User: The target is NADPH-dependent FMN reductase, from Archaea.
Target sequence: MAGKITVLIGSPRANGNSAKIAKAIADECQAMGKEVATFHLDKIEGLRGCRACNACKKRGGCIAKDPTLPILESIAGSEGIVLSTPLYFNVESGQLKLVLDRFYGFLSEDFKTFLPGTQKAAVVVSCMTGEESSEDCASHLRQVCSMCGIQPVGTIAVCDPGDEKNTLTPEILERAKDIAHKL
Starting binder, a 90-residue minibinder: GIEQEIAELRAAIRNFRAAIAEAREAVRRKRARIRKHRAEIRRYGPGDGDAGEYHQMYRWQLRRNIRQLRYLLRMLRFRIRKLRKLLRQQ

In silico complex, binder last:
């Protein structure tokens, strides 16, 4: 029985380096027979962050009915996720942040997870410069995943000064495939 | 029931410990990078004049990483205290 992978594209550019690497991971997951749900976050009108209503603490999950909720439901029903983002001001994109803040809905008031505790995560970060900041951003994303009971299994952090036409090198493609098999 | 609460709290503690392990590694990695960068400046000079800016950036990143680690440790300590209280009720 094939599992499901949810892919979040935090880049506003579908052809950005982080999006290309996330696609490589997704393509390999699909070749393995898994269902892949890809969300290009900048293309989804009406994404909304957490409104701090705390209804999730009694309901066992976020209940805010907006375009972000189906993304959270996809994550909850997946065996793995891919978080991908460019590095903007040394952190993840605002588009990804809107969804990340809703991960609060996966946690009880005592920060116990409502998720199954078996899910895996891949993290992809790209930048023009600032390799150390890309690793810091990736570490933060892995920490968020761990708090929610999602185990990080691989990270690709790349920097390509000059433009974002960086294509998949054989080395990056191999790493993406290796990560896909760990999801 | 109290048994279910204990099990869920133990799971939360495991999750925080996993996040803390990531945060500790981030601190260790940044400290090592700062030491290596400082040694490179002593041996080869600051290069094209950017060395002070990179060093300050790394120290800001280290400070942020330590702050995050302290936050996670506080969250863990609160859960452990709550777990101990529940166990005394058994």
């Amino acid at each position: 029985m094939a599992g499901k992978i949810t892919v979040l594209i935090g880049s506003p550019r579908a052809n950005g380096n982080s999006a290309k690497i996330a696609k490589a991971i997704a393509d390999e997951c699909q070749a393995m027979g898994k269902e892949v749900a890809t969300f290009h976050l900048d293309k989804i009108e009406g994404l909304r962050g957490c409104r701090a209503c705390n209804a999730c603490k009694k309901r066992g999950g976020c209940i805010a009915k907006d375009p972000t909720l189906p993304i959270l439901e996809s994550i909850a029903g997946s065996e793995g996720i891919v978080l991908s983002t460019p590095l903007y001001f040394n952190v993840e994109s605002g588009q990804l942040k809107l969804v990340l803040d809703r991960f609060y809905g996966f946690l009880s008031e005592d920060f116990k997870t409502f998720l199954p505790g078996t899910q895996k995560a891949a993290v992809v970060v790209s930048c023009m410069t600032g390799e150390e900041s890309s690793e810091d951003c990736a570490s933060h994303l892995r920490q968020v995943c761990s708090m929610c009971g999602i185990q990080p299994v691989g990270t690709i952090a790349v920097c390509d000064p000059g433009d974002e036409k960086n294509t998949l090198t054989p080395e990056i493609l191999e790493r993406a495939k290796d990560i896909a098999h760990k999801l | 029931g109290i048994e279910q609460e204990i099990a869920e709290l133990r799971a939360a503690i495991r999750n925080f410990r996993a996040a803390i392990a990531e945060a500790r590694e981030a601190v260790r990695r940044k400290r090592a990078r700062i030491r290596k960068h400082r040694a490179e400046i002593r041996r080869y000079g600051p290069g094209d004049g950017d060395a002070g800016e990179y060093h300050q950036m790394y120290r800001w990143q280290l400070r942020r990483n330590i702050r995050q680690l302290r936050y996670l440790l506080r969250m863990l300590r609160f859960r452990i205290r709550k777990l101990r209280k529940l166990l005394r009720q058994q």
Structures and outcomes here are all computed; any change in binding is a prediction, not a measurement. Does p.Leu72Ile make the binder stick better to the target?

Reply: No, it is predicted to make binding worse. Leu72, on the binder's helix 2, rests against the target's Met147. With Ile there, the mutant is no longer placed confidently on the target. Both side chains are nonpolar and equal in size, so the difference is probably one of shape, though the contacts don't prove it. The starting design remains the current lead.

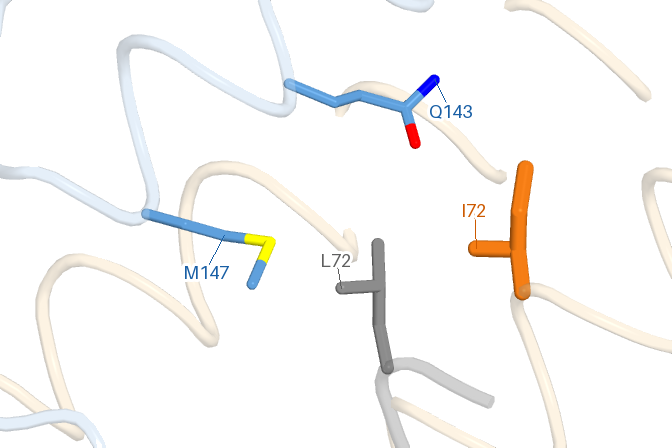
Close-up of p.Leu72Ile, with the old side chain gray, the new one orange and target residues Gln143 and Met147 blue. Dashes in these pictures mark polar contacts in a single prediction; the text follows the consensus of the predictions, so the two can differ.

User: What verdict would you give p.Asn15Arg for binding the target?

Reply: Unfavourable; predicted binding drops a long way. Asn15 is a helix 1 residue that also touches the target's Met147. The Arg mutant has no reliable placement. A likely reason is that a long, charged side chain suits neither the space nor the nonpolar Met147. The lead is unchanged.

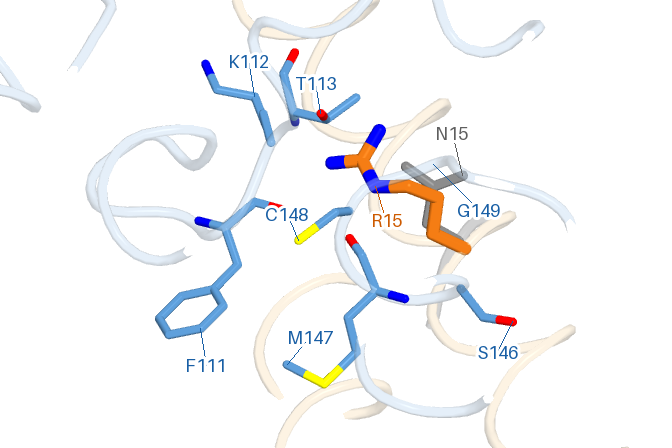
Close-up of p.Asn15Arg near target residues Phe111, Lys112 and Met147.

User: Does p.Arg29Ile make this binder a better binder?

Reply: No, a much worse one, by prediction. Arg29, on helix 1, forms a salt bridge with the target's Glu135, although it also sits near the target's Arg142, a like charge. Ile can't pair with Glu135, and the modelled complex loses its confident pose. Losing the positive charge probably costs more than relieving the repulsion gains. The lead stays put.

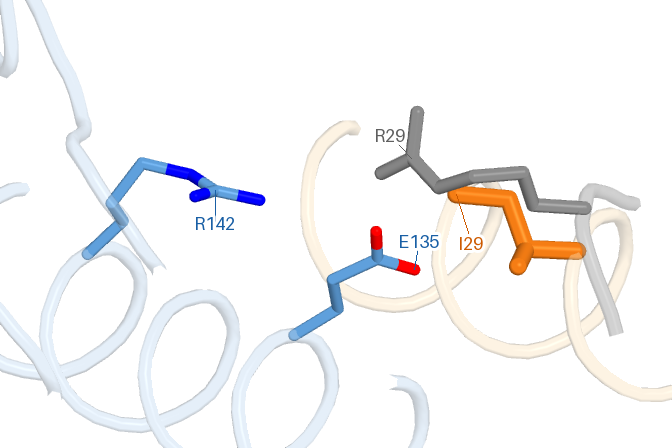
Close-up of p.Arg29Ile near target residues Glu135 and Arg142.

User: And p.Ala18Leu + p.Ala19Leu: does the pair improve binding?

Reply: No, it is predicted to make binding far worse. These neighbours on helix 1 make only light contact: Ala18 with the target's Ser146, and Ala19 with its Gln143, Ser146 and Met147. With two Leu residues the interface can't be modelled with confidence. Added bulk where the helix runs close to the target is the likely problem, but the pair doesn't show which swap matters more. The lead is kept.

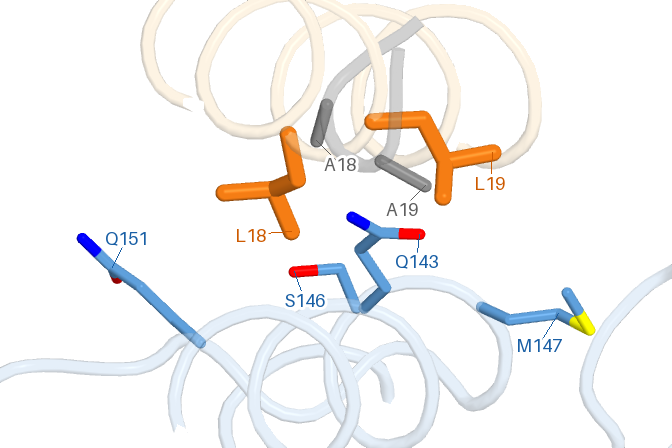
Close-up of p.Ala18Leu + p.Ala19Leu near target residues Gln143, Ser146 and Met147.

User: What's your verdict on p.Leu9Ile + p.Arg33Lys?

Reply: Unfavourable; predicted binding goes down. On helix 1, Leu9 lightly touches the target's Lys112, while Arg33 lies against the target's Glu132 and forms a salt bridge with it. Both swaps are conservative, and Lys keeps the positive charge, yet the mutant has no dependable pose. The contacts don't explain why, or which swap is responsible. The lead holds.

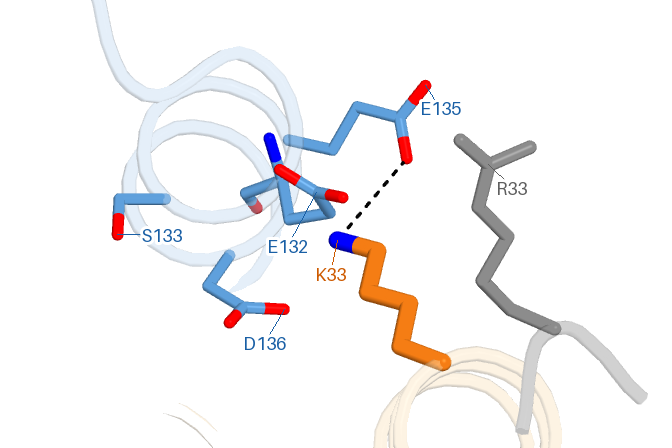
Close-up of p.Arg33Lys, from the double mutant, near target residues Glu132, Glu135 and Asp136.

User: Does p.Leu9Phe + p.Arg33Gln make a better binder?

Reply: No, it's predicted to be about the same. Phe9 now reaches the target's Asp110 and Lys112. Gln33 still touches Glu132 but, being uncharged, gives up the salt bridge. Elsewhere, Glu22 gains the target's Gln143 and Leu86 its Asp110, while Gln61, Arg64 and Asn65 lose their polar links to Ser133 and Asp136. Gains and losses may roughly cancel. The lead doesn't change.

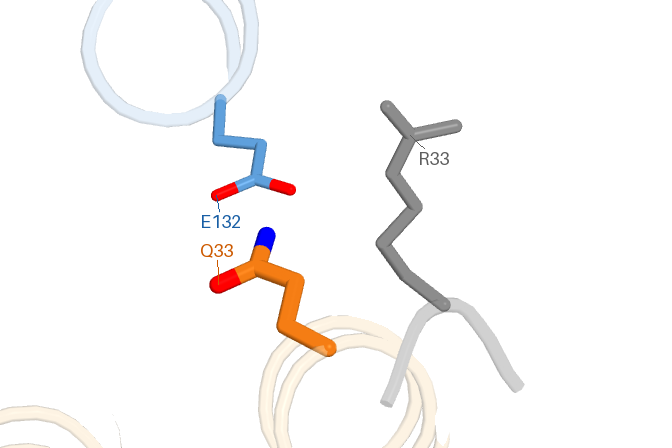
Close-up of p.Arg33Gln, from the double mutant, near target residue Glu132.

User: Does p.Ala18Glu help the binder hold the target?

Reply: No, binding is predicted to be far worse. Ala18 only brushes the target's Ser146, and with Glu in its place the pose is no longer trustworthy. Here position 18 is changed alone, so the penalty belongs to it. Glu, like Leu before it, is much larger than Ala, so limited room is a reasonable inference. The lead stands.

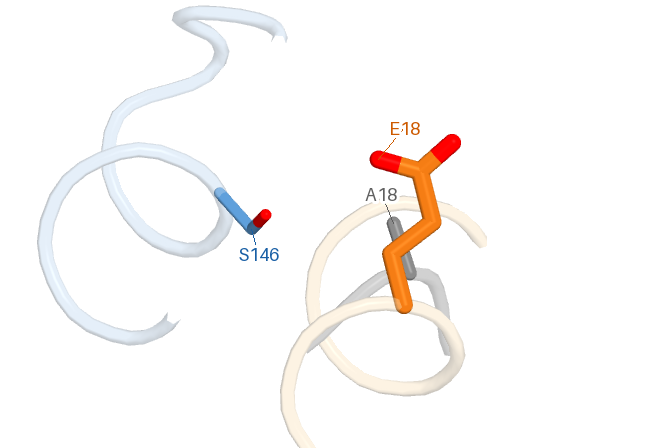
Close-up of p.Ala18Glu near target residue Ser146.

User: How do you rate p.Ala19Glu + p.Glu22Met?

Reply: Unfavourable; predicted binding falls sharply. Glu22, one turn along helix 1 from Ala18, pairs with the target's Arg142 through a salt bridge. Met can't replace that charge, while Glu19 puts a bigger, charged group in a tight spot. Either could hurt, and the mutant, which lacks a confident pose, can't separate them. The lead remains.

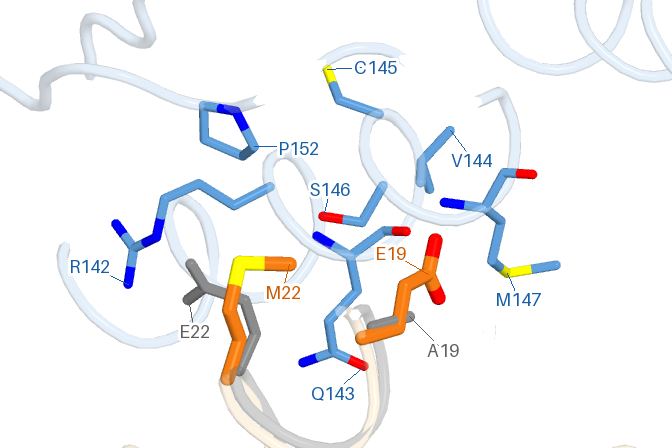
Close-up of p.Ala19Glu + p.Glu22Met near target residues Arg142, Gln143 and Met147.

User: Is p.Asn15Arg + p.Tyr58Asn a better binder?

Reply: No, a far worse one, by prediction. Asn15 touches the target's Met147, and Tyr58, on helix 2, lies against its Glu132. The mutant isn't placed reliably. Arg15 alone was already predicted to be far worse, so it could account for this result; what Asn58 adds can't be read. The lead is as before.

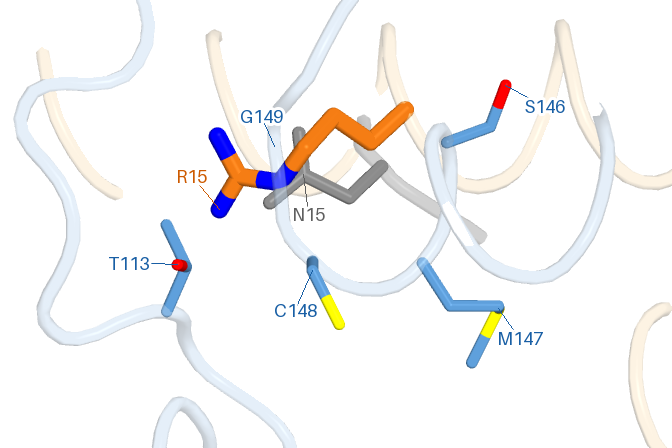
Close-up of p.Asn15Arg, from the double mutant, near target residues Ser146, Met147 and Cys148.

User: Does p.Arg29Asn improve binding?

Reply: No, it is predicted to make binding far worse. Asn is polar, unlike the Ile tried earlier, but it too lacks the charge that pairs with the target's Glu135, and confidence in the pose is lost again. Both results fit a need for positive charge at position 29. The starting design still leads.

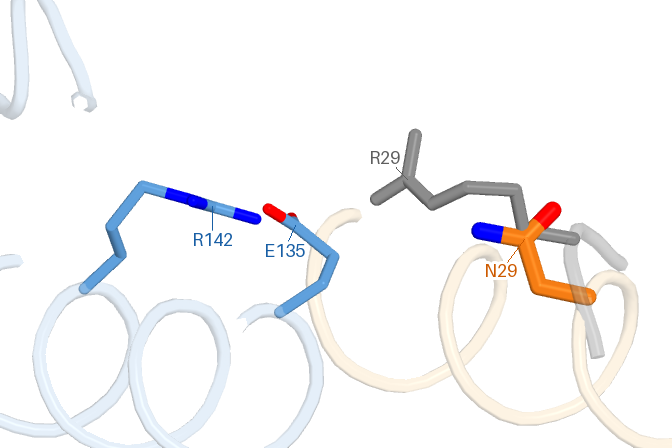
Close-up of p.Arg29Asn near target residues Glu135 and Arg142.

User: What verdict for p.Glu22Asp + p.Phe78Tyr?

Reply: Favourable; predicted binding goes up by a large margin. Asp22 keeps the salt bridge to the target's Arg142, and its backbone gains a hydrogen bond to Ser139. Ala19 now touches Gln143 as well. Position 78, on helix 2, has no steady target contact before or after. The shorter acid may let the helix settle closer, but Tyr78 can't be ruled out as a contributor. Both swaps carry forward in the new current lead.

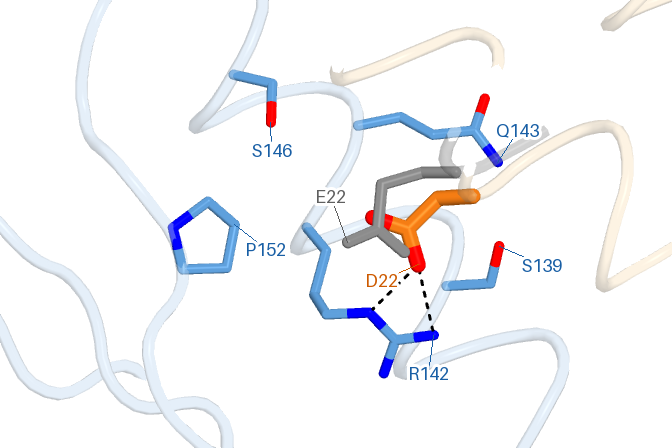
Close-up of p.Glu22Asp, from the double mutant, near target residues Ser139, Arg142 and Gln143.

User: On that lead, does p.Phe16Tyr + p.Leu72Phe make a better binder?

Reply: No, a far worse one is predicted. Phe16 sits against the target's Phe111 and Met147, and Leu72 against Met147. The mutant has no confident pose. The new hydroxyl and the larger ring both alter a nonpolar contact area, which may be the trouble, but the swaps can't be told apart. The lead keeps Phe16 and Leu72.

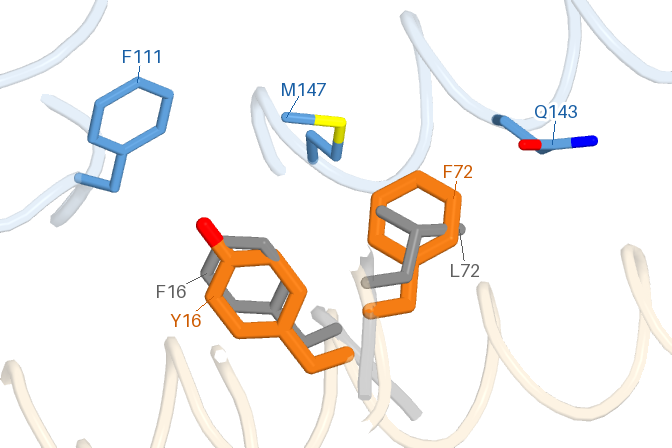
Close-up of p.Phe16Tyr + p.Leu72Phe near target residues Phe111, Gln143 and Met147.

User: Does p.Arg14Ala make the binder stick better?

Reply: No, predicted binding stays roughly where it was. Arg14 is on helix 1 but has no steady contact with the target, and neither does Ala14. With nothing to lose at the interface, a flat result makes sense. The lead is unchanged, with Arg14 in place.

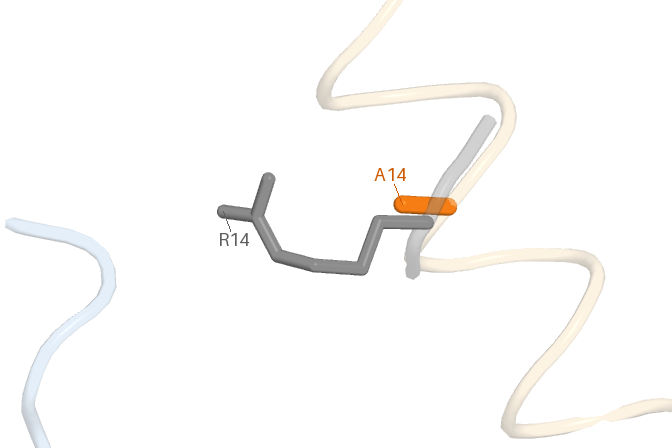
Close-up of p.Arg14Ala, where no target residue is close enough to be drawn.

User: Your verdict on p.Arg79Ile?

Reply: Favourable; predicted binding goes up. Arg79, on helix 2, hydrogen-bonds to the backbone of the target's Asp110. Ile79 gives that up and rests on Phe111 instead, a nonpolar match that probably helps. Glu5 also gains a salt bridge with the target's Lys112, despite lying near the like-charged Asp110, and Asp22 now bonds to Ser139 through its side chain rather than its backbone. Ile79 joins Asp22 and Tyr78 in the current lead.

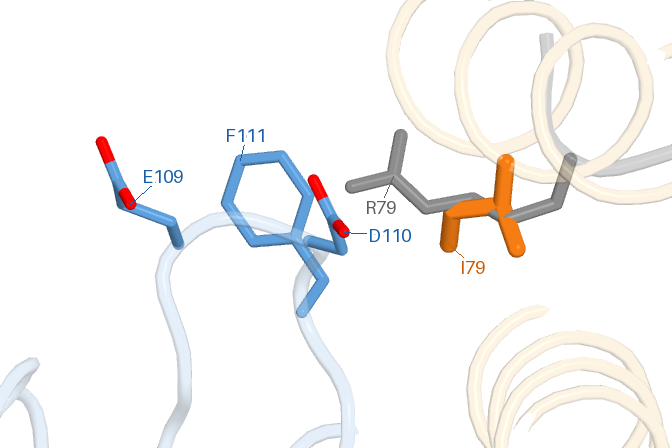
Close-up of p.Arg79Ile near target residues Glu109, Asp110 and Phe111.

User: Does p.Glu5Lys + p.Tyr78Trp make this a better binder?

Reply: No, a far worse one, by prediction. In the current lead, Glu5 pairs with the target's Lys112, and Tyr78 hydrogen-bonds to Asp110 and touches Phe111. Neither replacement keeps a steady target contact, and Leu72 loses Met147; a regained Arg33 salt bridge to Glu132 doesn't make up for it. Lys5 would face a like charge at Lys112, a plausible part of the cost, but the shares can't be split. The lead stays.

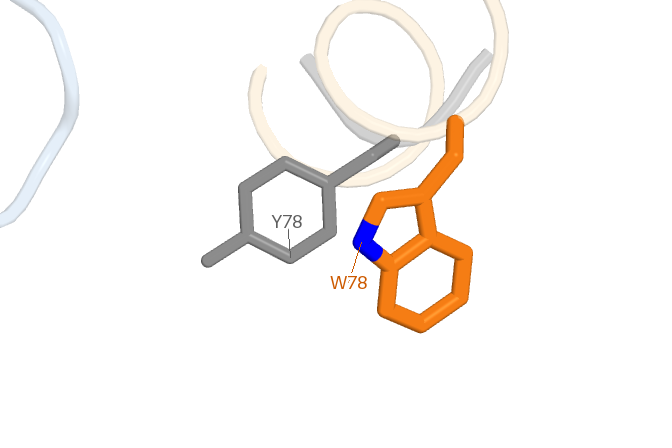
Close-up of p.Tyr78Trp, from the double mutant, where no target residue is close enough to be drawn.

User: Does p.Tyr58Lys improve binding?

Reply: No, it is predicted to make binding worse. Tyr58 lies against the target's Glu132. Lys58 has the opposite charge to Glu132 yet makes no steady contact. Arg33, Asp22 and Leu86 pick up contacts, but Gln61, Arg64 and Gln68 lose theirs with Ser133, Asp136 and Gln143. Losing the aromatic surface may unsettle this part of helix 2. The lead keeps Tyr58.

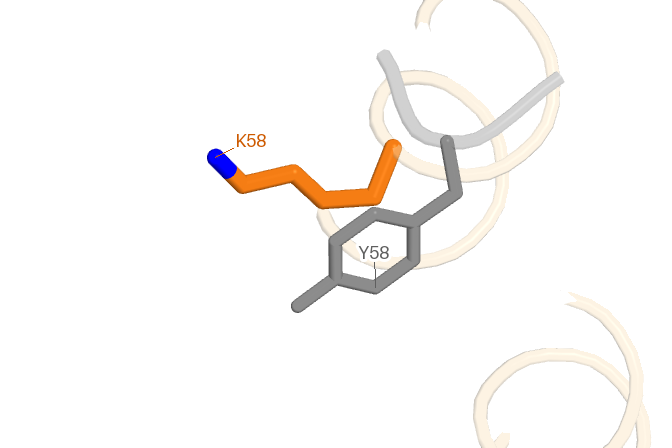
Close-up of p.Tyr58Lys, where no target residue is close enough to be drawn.

User: How would you judge p.Leu9Asn + p.Ala19Ser?

Reply: Unfavourable; predicted binding drops steeply. Leu9 touches the target's Lys112 and Ala19 its Gln143, and the mutant loses its confident pose. Both swaps add polarity, and Ser is only slightly larger than Ala. The contacts don't show which one does the damage. The lead is retained.

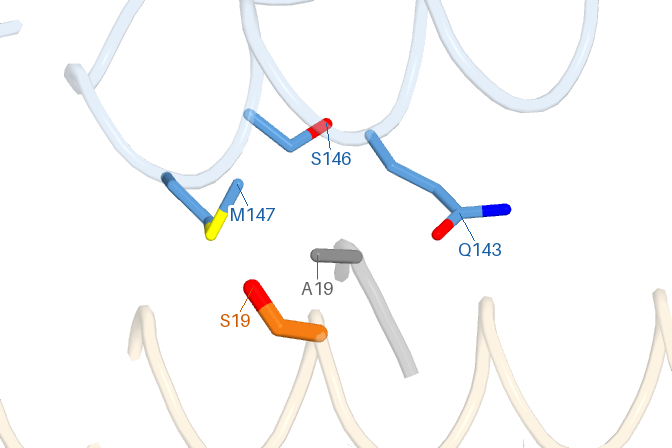
Close-up of p.Ala19Ser, from the double mutant, near target residues Gln143, Ser146 and Met147.

User: Is p.Gln89Ala a better binder?

Reply: No, it's predicted to be no different. Gln89, near the end of helix 2, has no steady target contact, and nor does Ala89. Arg33 regains its salt bridge to the target's Glu132, but that doesn't shift the outcome noticeably. The lead keeps Gln89.

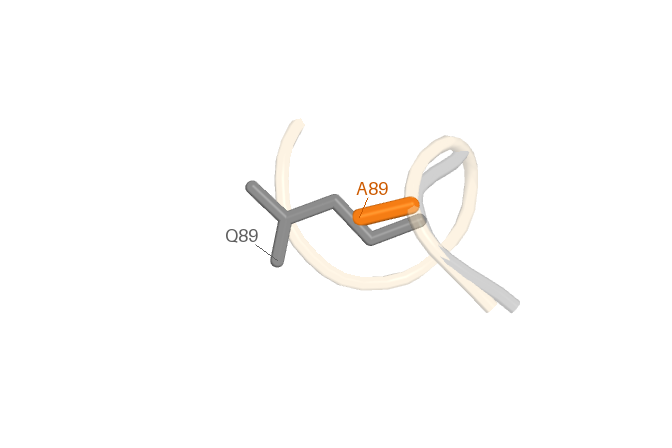
Close-up of p.Gln89Ala, where no target residue is close enough to be drawn.

User: So which design is best overall?

Reply: The one carrying p.Glu22Asp + p.Phe78Tyr + p.Arg79Ile, predicted to bind far better than the start.
Final binder: GIEQEIAELRAAIRNFRAAIADAREAVRRKRARIRKHRAEIRRYGPGDGDAGEYHQMYRWQLRRNIRQLRYLLRMLRYIIRKLRKLLRQQ

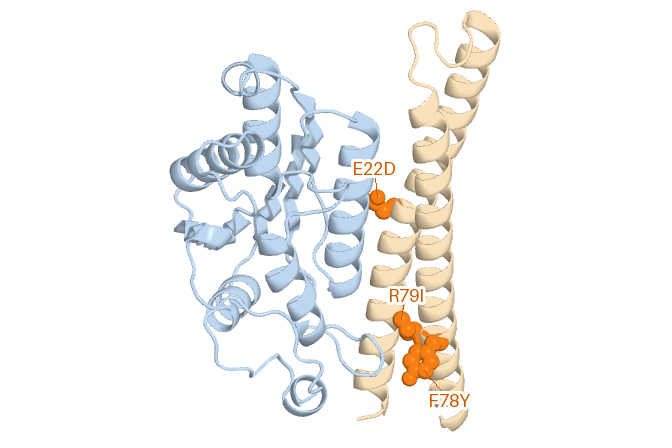
The whole final complex, with the target pale blue, the binder pale orange and the side chains that differ from the start shown as orange spheres.

User: What does this target want from a binder?

Reply: The predictions favor matching three kinds of surface. The target's acidic residues, Glu132, Glu135, Asp136 and Asp110, call for positive side chains. Arg29 has the clearest support, since both uncharged replacements fail; Lys30, Arg64 and Lys82 fit the pattern but were never varied. Arg33 is less clear, as it changed only alongside Leu9.

The target's basic residues want acids: Asp22 for Arg142, and Glu5 and Glu8 for Lys112. Asp22 arrived with Tyr78, so its share of the gain is uncertain, and Glu8 is untested.

Around the target's Phe111 and Met147, nonpolar side chains do well: Phe16, Leu72, Met75 and Ile79. Ile79 has direct support, and Leu72 is preferred over Ile. Tyr58 is favored over Lys beside Glu132.

What to avoid is bulk at Ala18, probably also at Ala19, and Arg at position 15. Positions 14 and 89 tolerate Ala, so they look free to serve other needs, such as solubility.